Target, the flagellar protein FliT from Rhizobium: MPAVDNITLFERLSAAQRLVWVDSLAAAVADIIDDMGEEYDDDIVRTLLDIKRMLQVMREDLAMIDDPRNRAIIGYVQDIIRAMRTCVGREIVGPAFH

Starting design, a 93-residue minibinder: MTPEERLEEIRAVRRMKKAARAGVPLSPAARAYLQLPAKRPEFEAAFADEELTPEQQAAFEFIRESSDRILKQMREKGERDLDEREREFYARQ

The two are predicted to dock like this:
Amino acid sequence: MPAVDNITLFERLSAAQRLVWVDSLAAAVADIIDDMGEEYDDDIVRTLLDIKRMLQVMREDLAMIDDPRNRAIIGYVQDIIRAMRTCVGREIVGPAFH
Amino acid sequence: MTPEERLEEIRAVRRMKKAARAGVPLSPAARAYLQLPAKRPEFEAAFADEELTPEQQAAFEFIRESSDRILKQMREKGERDLDEREREFYARQ
């Protein structure tokens, strides 16, 4: 997800565009779950599924209502997604290849 | 979050940063972990107003708890990975 720090841009979008944005966050969470190896405990997978469900249930409230708390939720979910993409990414090639 | 858990976060961040400065490669979990602890206070500040509706309070508590579970697993995985990487790194010195 290339635009990981876009909360200011989110405020400028139409409600329809914000709805697409929220749906894209849910899709990004689903992609992370699909990319997770068995090295992560089922509890983290279940937590990510719960976050995805929350985004799906609250999609209209998050998109239609311009509220500082909704913006904070979206921003922090994006931060979680960014960290999780790092977490499930491939190991960085470096000194471990001596 | 308990004071003990907060202390564990501080210690883990300090340890991971120290290892990185020494040249030990951090695992993906450790790198991910370093991205989130500073963000949690910013998130919580948006909800400092005690006049939240029940729905707003429930959403805040859900995300806070979810974040705590994710952070705990990243920390634990990151530290286990670091134990292994430090052993490998210093065995080659």

The site on FliT was mostly helical. The binder's second helix lay along target residues from Ala72 to Cys87, including Tyr76, Ile80 and Ala83. Its third helix also reached that stretch, and covered another running through the target's Ile44, Thr47, Ile51 and Met54. Acidic target residues such as Glu39, Asp50 and Asp79 lay among these largely nonpolar side chains.

Every structure and binding outcome here was computed, not measured. Each round made a few swaps in the working design, the best so far, and they were carried forward only if they improved on it.

Owing to R31K+S67D+R92N, the modelled complex weakened sharply in round 1. The binder's Ser67, in the third helix, had donated or accepted a hydrogen bond with the target's Tyr76. Asp67 still touched the ring but lost that bond, and placing a charge against an aromatic surface may have added to the cost. Binder Lys31 kept the arginine's contact with target Thr86, and position 92 made no lasting contact in either form.

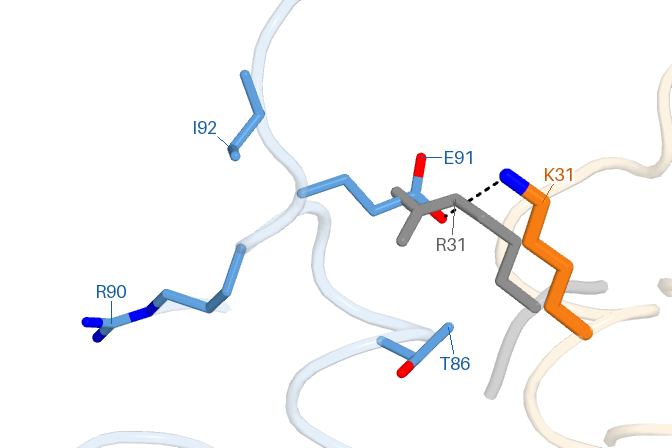
R31K near the target's Thr86, Arg90 and Glu91, with the old side chain in gray, the new one in orange and target residues in blue. Here and below, any dashes link polar atoms that lie close in one sampled model; some don't hold up in repeat predictions, and the text doesn't count them.

In round 2, K39H+A59L+I70E produced far looser predicted binding than the working design. No reliable pose emerged, so only the old contacts offered clues. The binder's Lys39 had rested on target Tyr76 and Asp79, Ala59 on Met58, and Ile70 on Ile44 and Thr47. A glutamate would plausibly suit that last, mostly nonpolar patch poorly, though any of the swaps could have contributed.

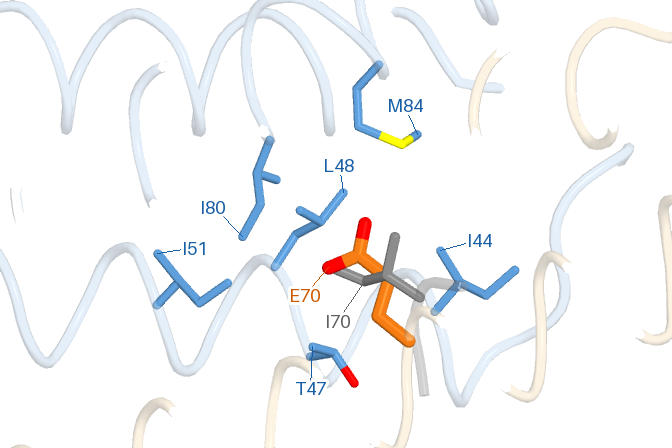
I70E among the target's Ile44, Thr47, Ile51 and Met84.

For the F62V+K77R variant of round 3, binding was expected to be weaker than the working design's. The binder's Phe62 had spread its ring over target Asp50, Ile51 and Met54, whereas the shorter valine reached only Asp50. Binder Arg77 stayed against target Tyr40 but gave up the lysine's contact with Glu39. Lost hydrophobic cover was a likely cause, although the two swaps were not separated.

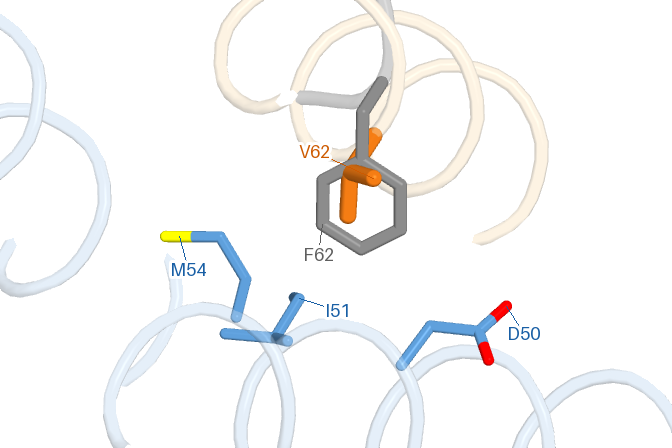
F62V beside the target's Asp50, Ile51 and Met54.

The P28G+E55Q+R64I form of round 4 was predicted to grip the target more tightly, and it became the working design. The binder's Pro28, in the second helix, had leaned on target Cys87, which glycine only grazed. Positions 55 and 64 had no persistent contact before or after. Elsewhere, binder Asp49 gained a salt bridge to target Arg69, and Leu36 and Ile63 picked up target Tyr76 and Ile73, respectively, while binder Gln35 let go of Ala83. The binder may have settled differently, but the swapped residues' own contacts did not explain the gain.

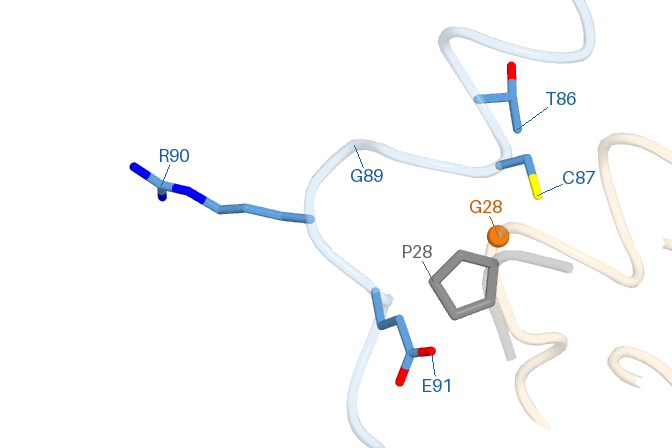
P28G near the target's Thr86 and Cys87.

With the working design as the baseline, A29I+Q56G+S67W greatly lowered predicted affinity in round 5. Binder Ile29 gained target Tyr40 and Trp67 reached Ile80, but the tryptophan lacked the serine's hydrogen bond to Tyr76. Glycine at 56 removed the glutamine's hydrogen bond to the target's Asp67 and its contact with the target's Arg69, and may also have loosened the helix. Added bulk did not appear to make up for these losses.

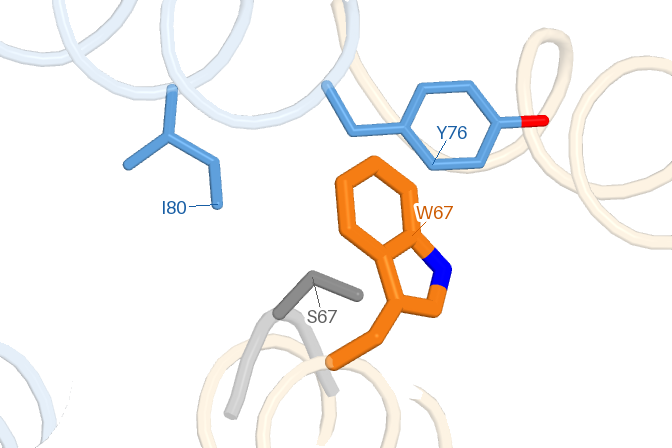
S67W next to the target's Tyr76 and Ile80.

When F43Y+F47M went into the binder in round 6, computed affinity fell steeply. Both phenylalanines, in the second helix, had touched the target's Ile73, with Phe43 also on Ala72 and Tyr76, and Phe47 on Arg69. Binder Tyr43 shifted toward target Gly75 and Asp79, hydrogen-bonding to the latter, while Met47 found no stable partner. The new polar contact seemed a poor trade for the aromatic cover over Ile73.

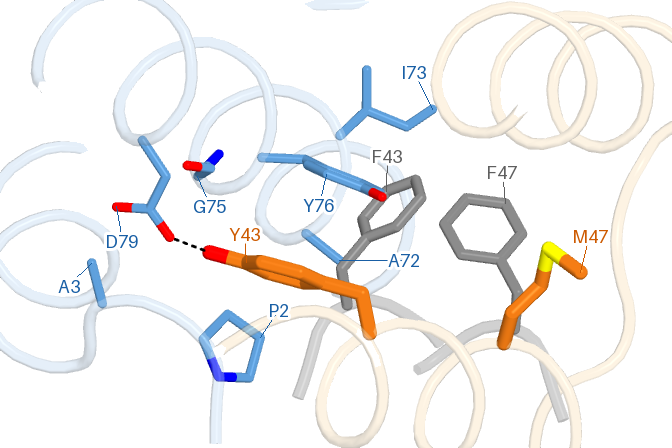
F43Y+F47M with the target's Ala72, Ile73, Tyr76 and Asp79.

Owing to L26V+R31E+F62R, the predicted complex weakened in round 7. Binder Arg62 lost the phenylalanine's packing on target Asp50, Ile51 and Met54, and put its positive charge near the target's Arg53, where repulsion was likely. Binder Glu31 still touched target Thr86, and loop position 26 stayed out of the interface, leaving position 62 as the main suspect.

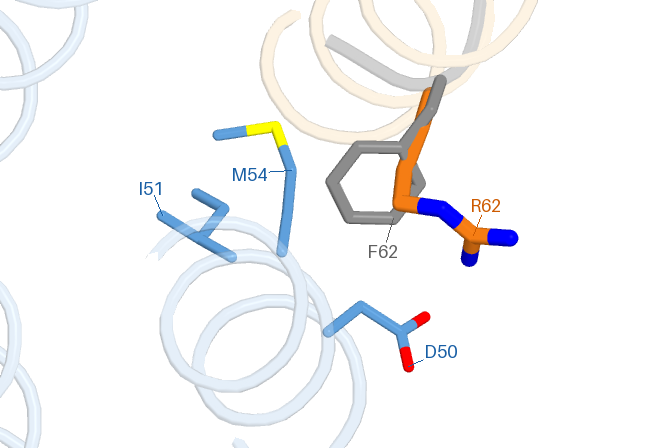
F62R facing the target's Asp50, Ile51 and Met54.

In round 8, R31E+F43V gave much looser modelled binding than the working design. This time binder Glu31 left target Thr86 for a salt bridge with Arg90. Binder Val43 kept target Tyr76 but no longer reached Ala72 or Ile73. Valine is smaller than phenylalanine and less at home in a helix, and the new salt bridge apparently could not compensate.

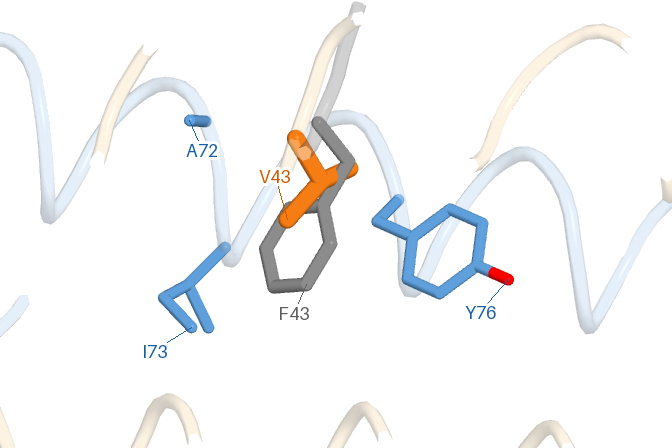
F43V alongside the target's Ala72, Ile73 and Tyr76.

For round 9's L26Q+R69N+M74Q variant, we would expect binding far weaker than the working design's. The binder's Met74, in the third helix, had nestled against target Ala83, Met84 and Cys87, which the polar glutamine merely brushed. Binder Asn69 formed a hydrogen bond to target Thr47, where the arginine had made only glancing contact, and position 26 remained uninvolved. The loss of nonpolar packing at 74 was the most plausible explanation.

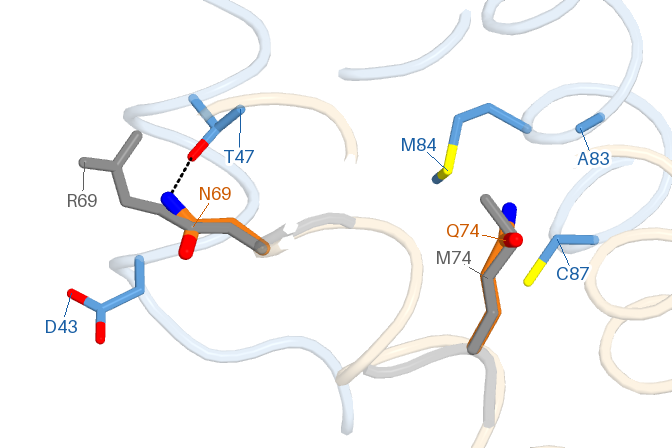
M74Q+R69N with the target's Thr47, Ala83, Met84 and Cys87.

The L36W+K39D+Q73F form of round 10 gripped the target about as tightly as the working design in the prediction, and was not kept. Binder Trp36 covered the same target residues as leucine: Tyr76, Asp79, Ile80 and Ala83. Binder Asp39 lost the lysine's contacts, but its neighbor Arg40 formed a salt bridge with target Asp79. Binder Phe73 traded the glutamine's hydrogen bond to target Asp41 for packing on Tyr40 and Cys87, while keeping Ile44. Gains and losses may have cancelled.

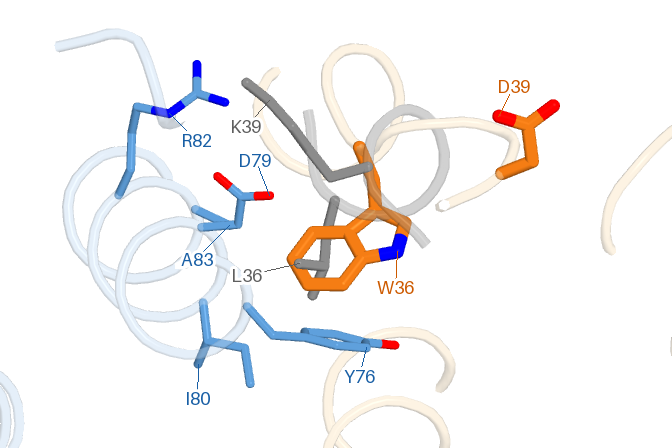
L36W+K39D near the target's Tyr76, Asp79, Ile80 and Ala83.

Measured against the working design's prediction, R31I+D49W+I70M cut expected affinity drastically in round 11. The variant could not be placed with confidence, so its contacts were unknown. Tryptophan could not preserve the salt bridge from the binder's loop residue Asp49 to target Arg69. Flexible methionine might also have fitted target Ile44 and Thr47 less well than Ile70 did, and the effect of losing Arg31 from target Thr86 was unclear.

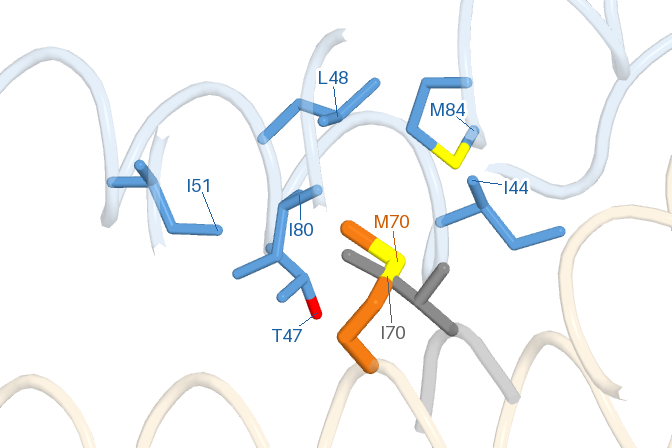
I70M amid the target's Ile44, Thr47, Leu48 and Ile51.

When F43L+F62W+R92K was introduced in round 12, predicted affinity dropped a long way. Binder Leu43 retained the phenylalanine's partners, and Lys92 stayed clear of the target. Binder Trp62 hydrogen-bonded to the backbone of target Asp50 and touched Arg53 and Met54, but left Ile51, as valine and arginine had. Binder Leu36 also slipped off target Tyr76 and Asp79. Even these conservative swaps may have disturbed the fit of the helices.

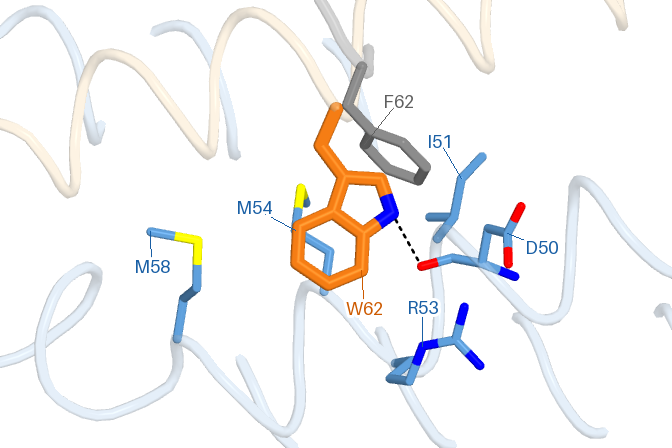
F62W by the target's Asp50, Ile51, Arg53 and Met54.

Owing to A32P+L36H, the computed complex weakened severely in round 13, with no trustworthy pose. The binder's Ala32 had sat against target Ala83, Thr86 and Cys87, one turn from Leu36. Proline lacks the backbone hydrogen a helix needs, so it could have distorted this segment, while histidine would bring polarity to the target's Ile80 and Ala83.

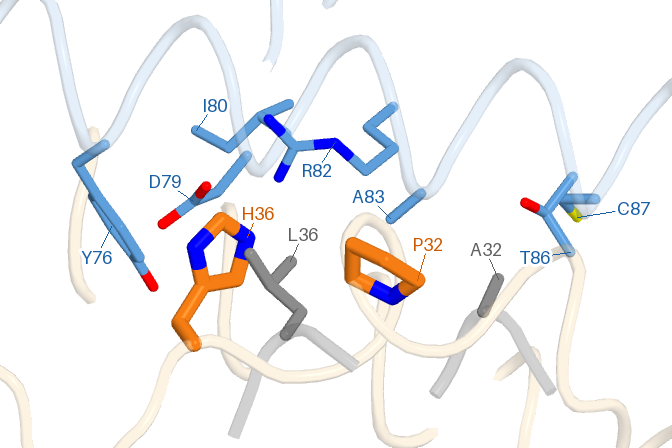
A32P+L36H, laid onto the earlier design's pose, near the target's Ile80, Ala83, Thr86 and Cys87.

In round 14, G28H+L36M+I70G produced looser predicted binding than the working design. Binder His28 reached target Cys87, Gly89 and Glu91, hydrogen-bonding to the Gly89 backbone, and Met36 kept the leucine's partners. Gly70 made a backbone hydrogen bond to target Thr47 but had no side chain to cover Ile44. Binder Phe62 and Ser66 both came off target Ile51, suggesting that Ile70 had helped seat the third helix.

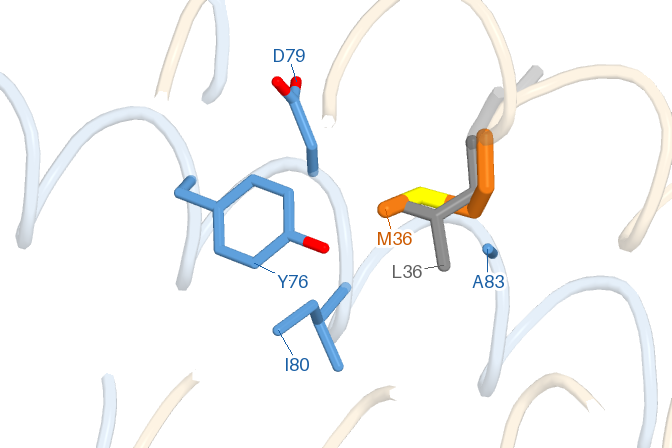
L36M against the target's Tyr76, Asp79, Ile80 and Ala83.

For the A32G+I63L variant of round 15, binding was expected to be stronger, and both swaps entered the working design. Binder Leu63 kept target Met54 and Ile73 and exchanged Tyr76 for Val77. Leucine branches farther from the backbone than isoleucine and favors helices, which may have suited this nonpolar spot. Binder Gly32 only skimmed the alanine's former partners, while Gln35 regained target Ala83. Neither swap was tested alone.

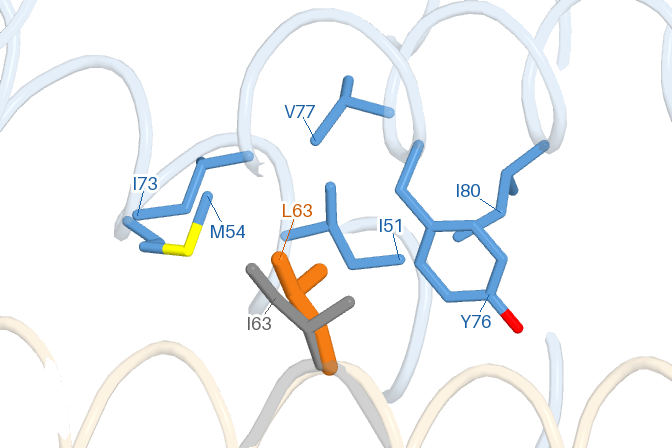
I63L among the target's Met54, Ile73, Tyr76 and Val77.

The E51D+L52S+Q73M form of round 16 was modelled to hold the target more tightly still, and became the working design. Binder Met73 gave up the hydrogen bond to target Asp41 but lay across Tyr40, Ile44, Met84 and Cys87. Unlike the earlier phenylalanine, this flexible chain reached Met84. In the binder's loop, Asp51 still grazed target Arg69 and Ser52 still rested on it, so Met73 was the likeliest contributor, though unproven. Binder Leu63 also moved from target Ile73 to Tyr76, and Ile70 left Ile44.

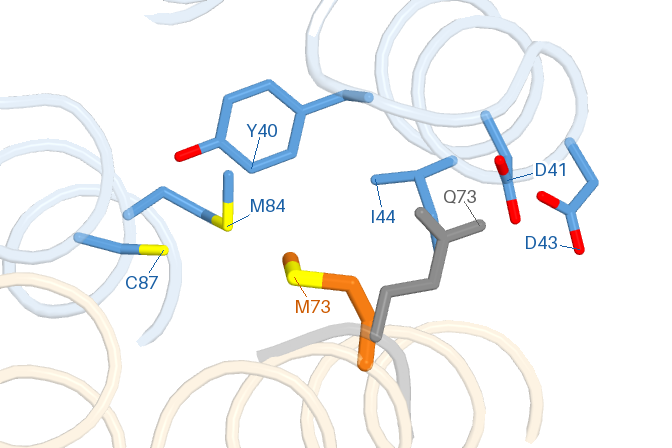
Q73M with the target's Tyr40, Ile44, Met84 and Cys87.

The best design carried P28G+A32G+E51D+L52S+E55Q+I63L+R64I+Q73M. It had a confidently modelled interface and was predicted to bind far better than the start.

Final design: MTPEERLEEIRAVRRMKKAARAGVPLSGAARGYLQLPAKRPEFEAAFADEDSTPQQQAAFEFLIESSDRILKMMREKGERDLDEREREFYARQ

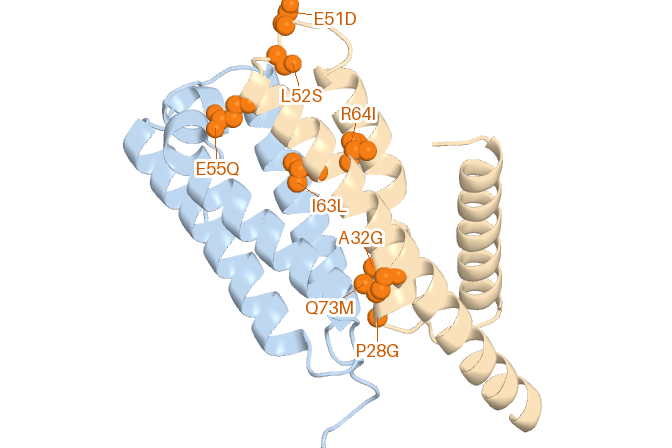
The whole final complex, with the target in pale blue, the binder in pale orange and side chains that differ from the start as orange spheres.

Although swaps always came in groups, the predictions favored broad nonpolar cover from two binder helices. On the second helix, that meant phenylalanines at 43 and 47 over the target's Ile73, and a hydrophobic residue at 36 against Ile80 and Ala83. On the third, it meant Phe62 over target Ile51 and Met54, Leu63 reaching Val77, Ile70 by Thr47, and methionines at 73 and 74 around Met84 and Cys87. Glycines at binder positions 28 and 32 belonged to improved designs, for reasons the contacts left unclear.

The favored polar contacts were binder Ser67 to target Tyr76 and binder Gln56 to target Asp67. In the final model, the binder's Lys77 and Arg85 also paired with the target's Glu39 and Glu91. The predictions argued against replacing the phenylalanines, putting charge at binder positions 62, 67 or 70, making 74 polar, or placing proline at 32. New hydrogen bonds and salt bridges were generally not enough when they came at the expense of hydrophobic packing.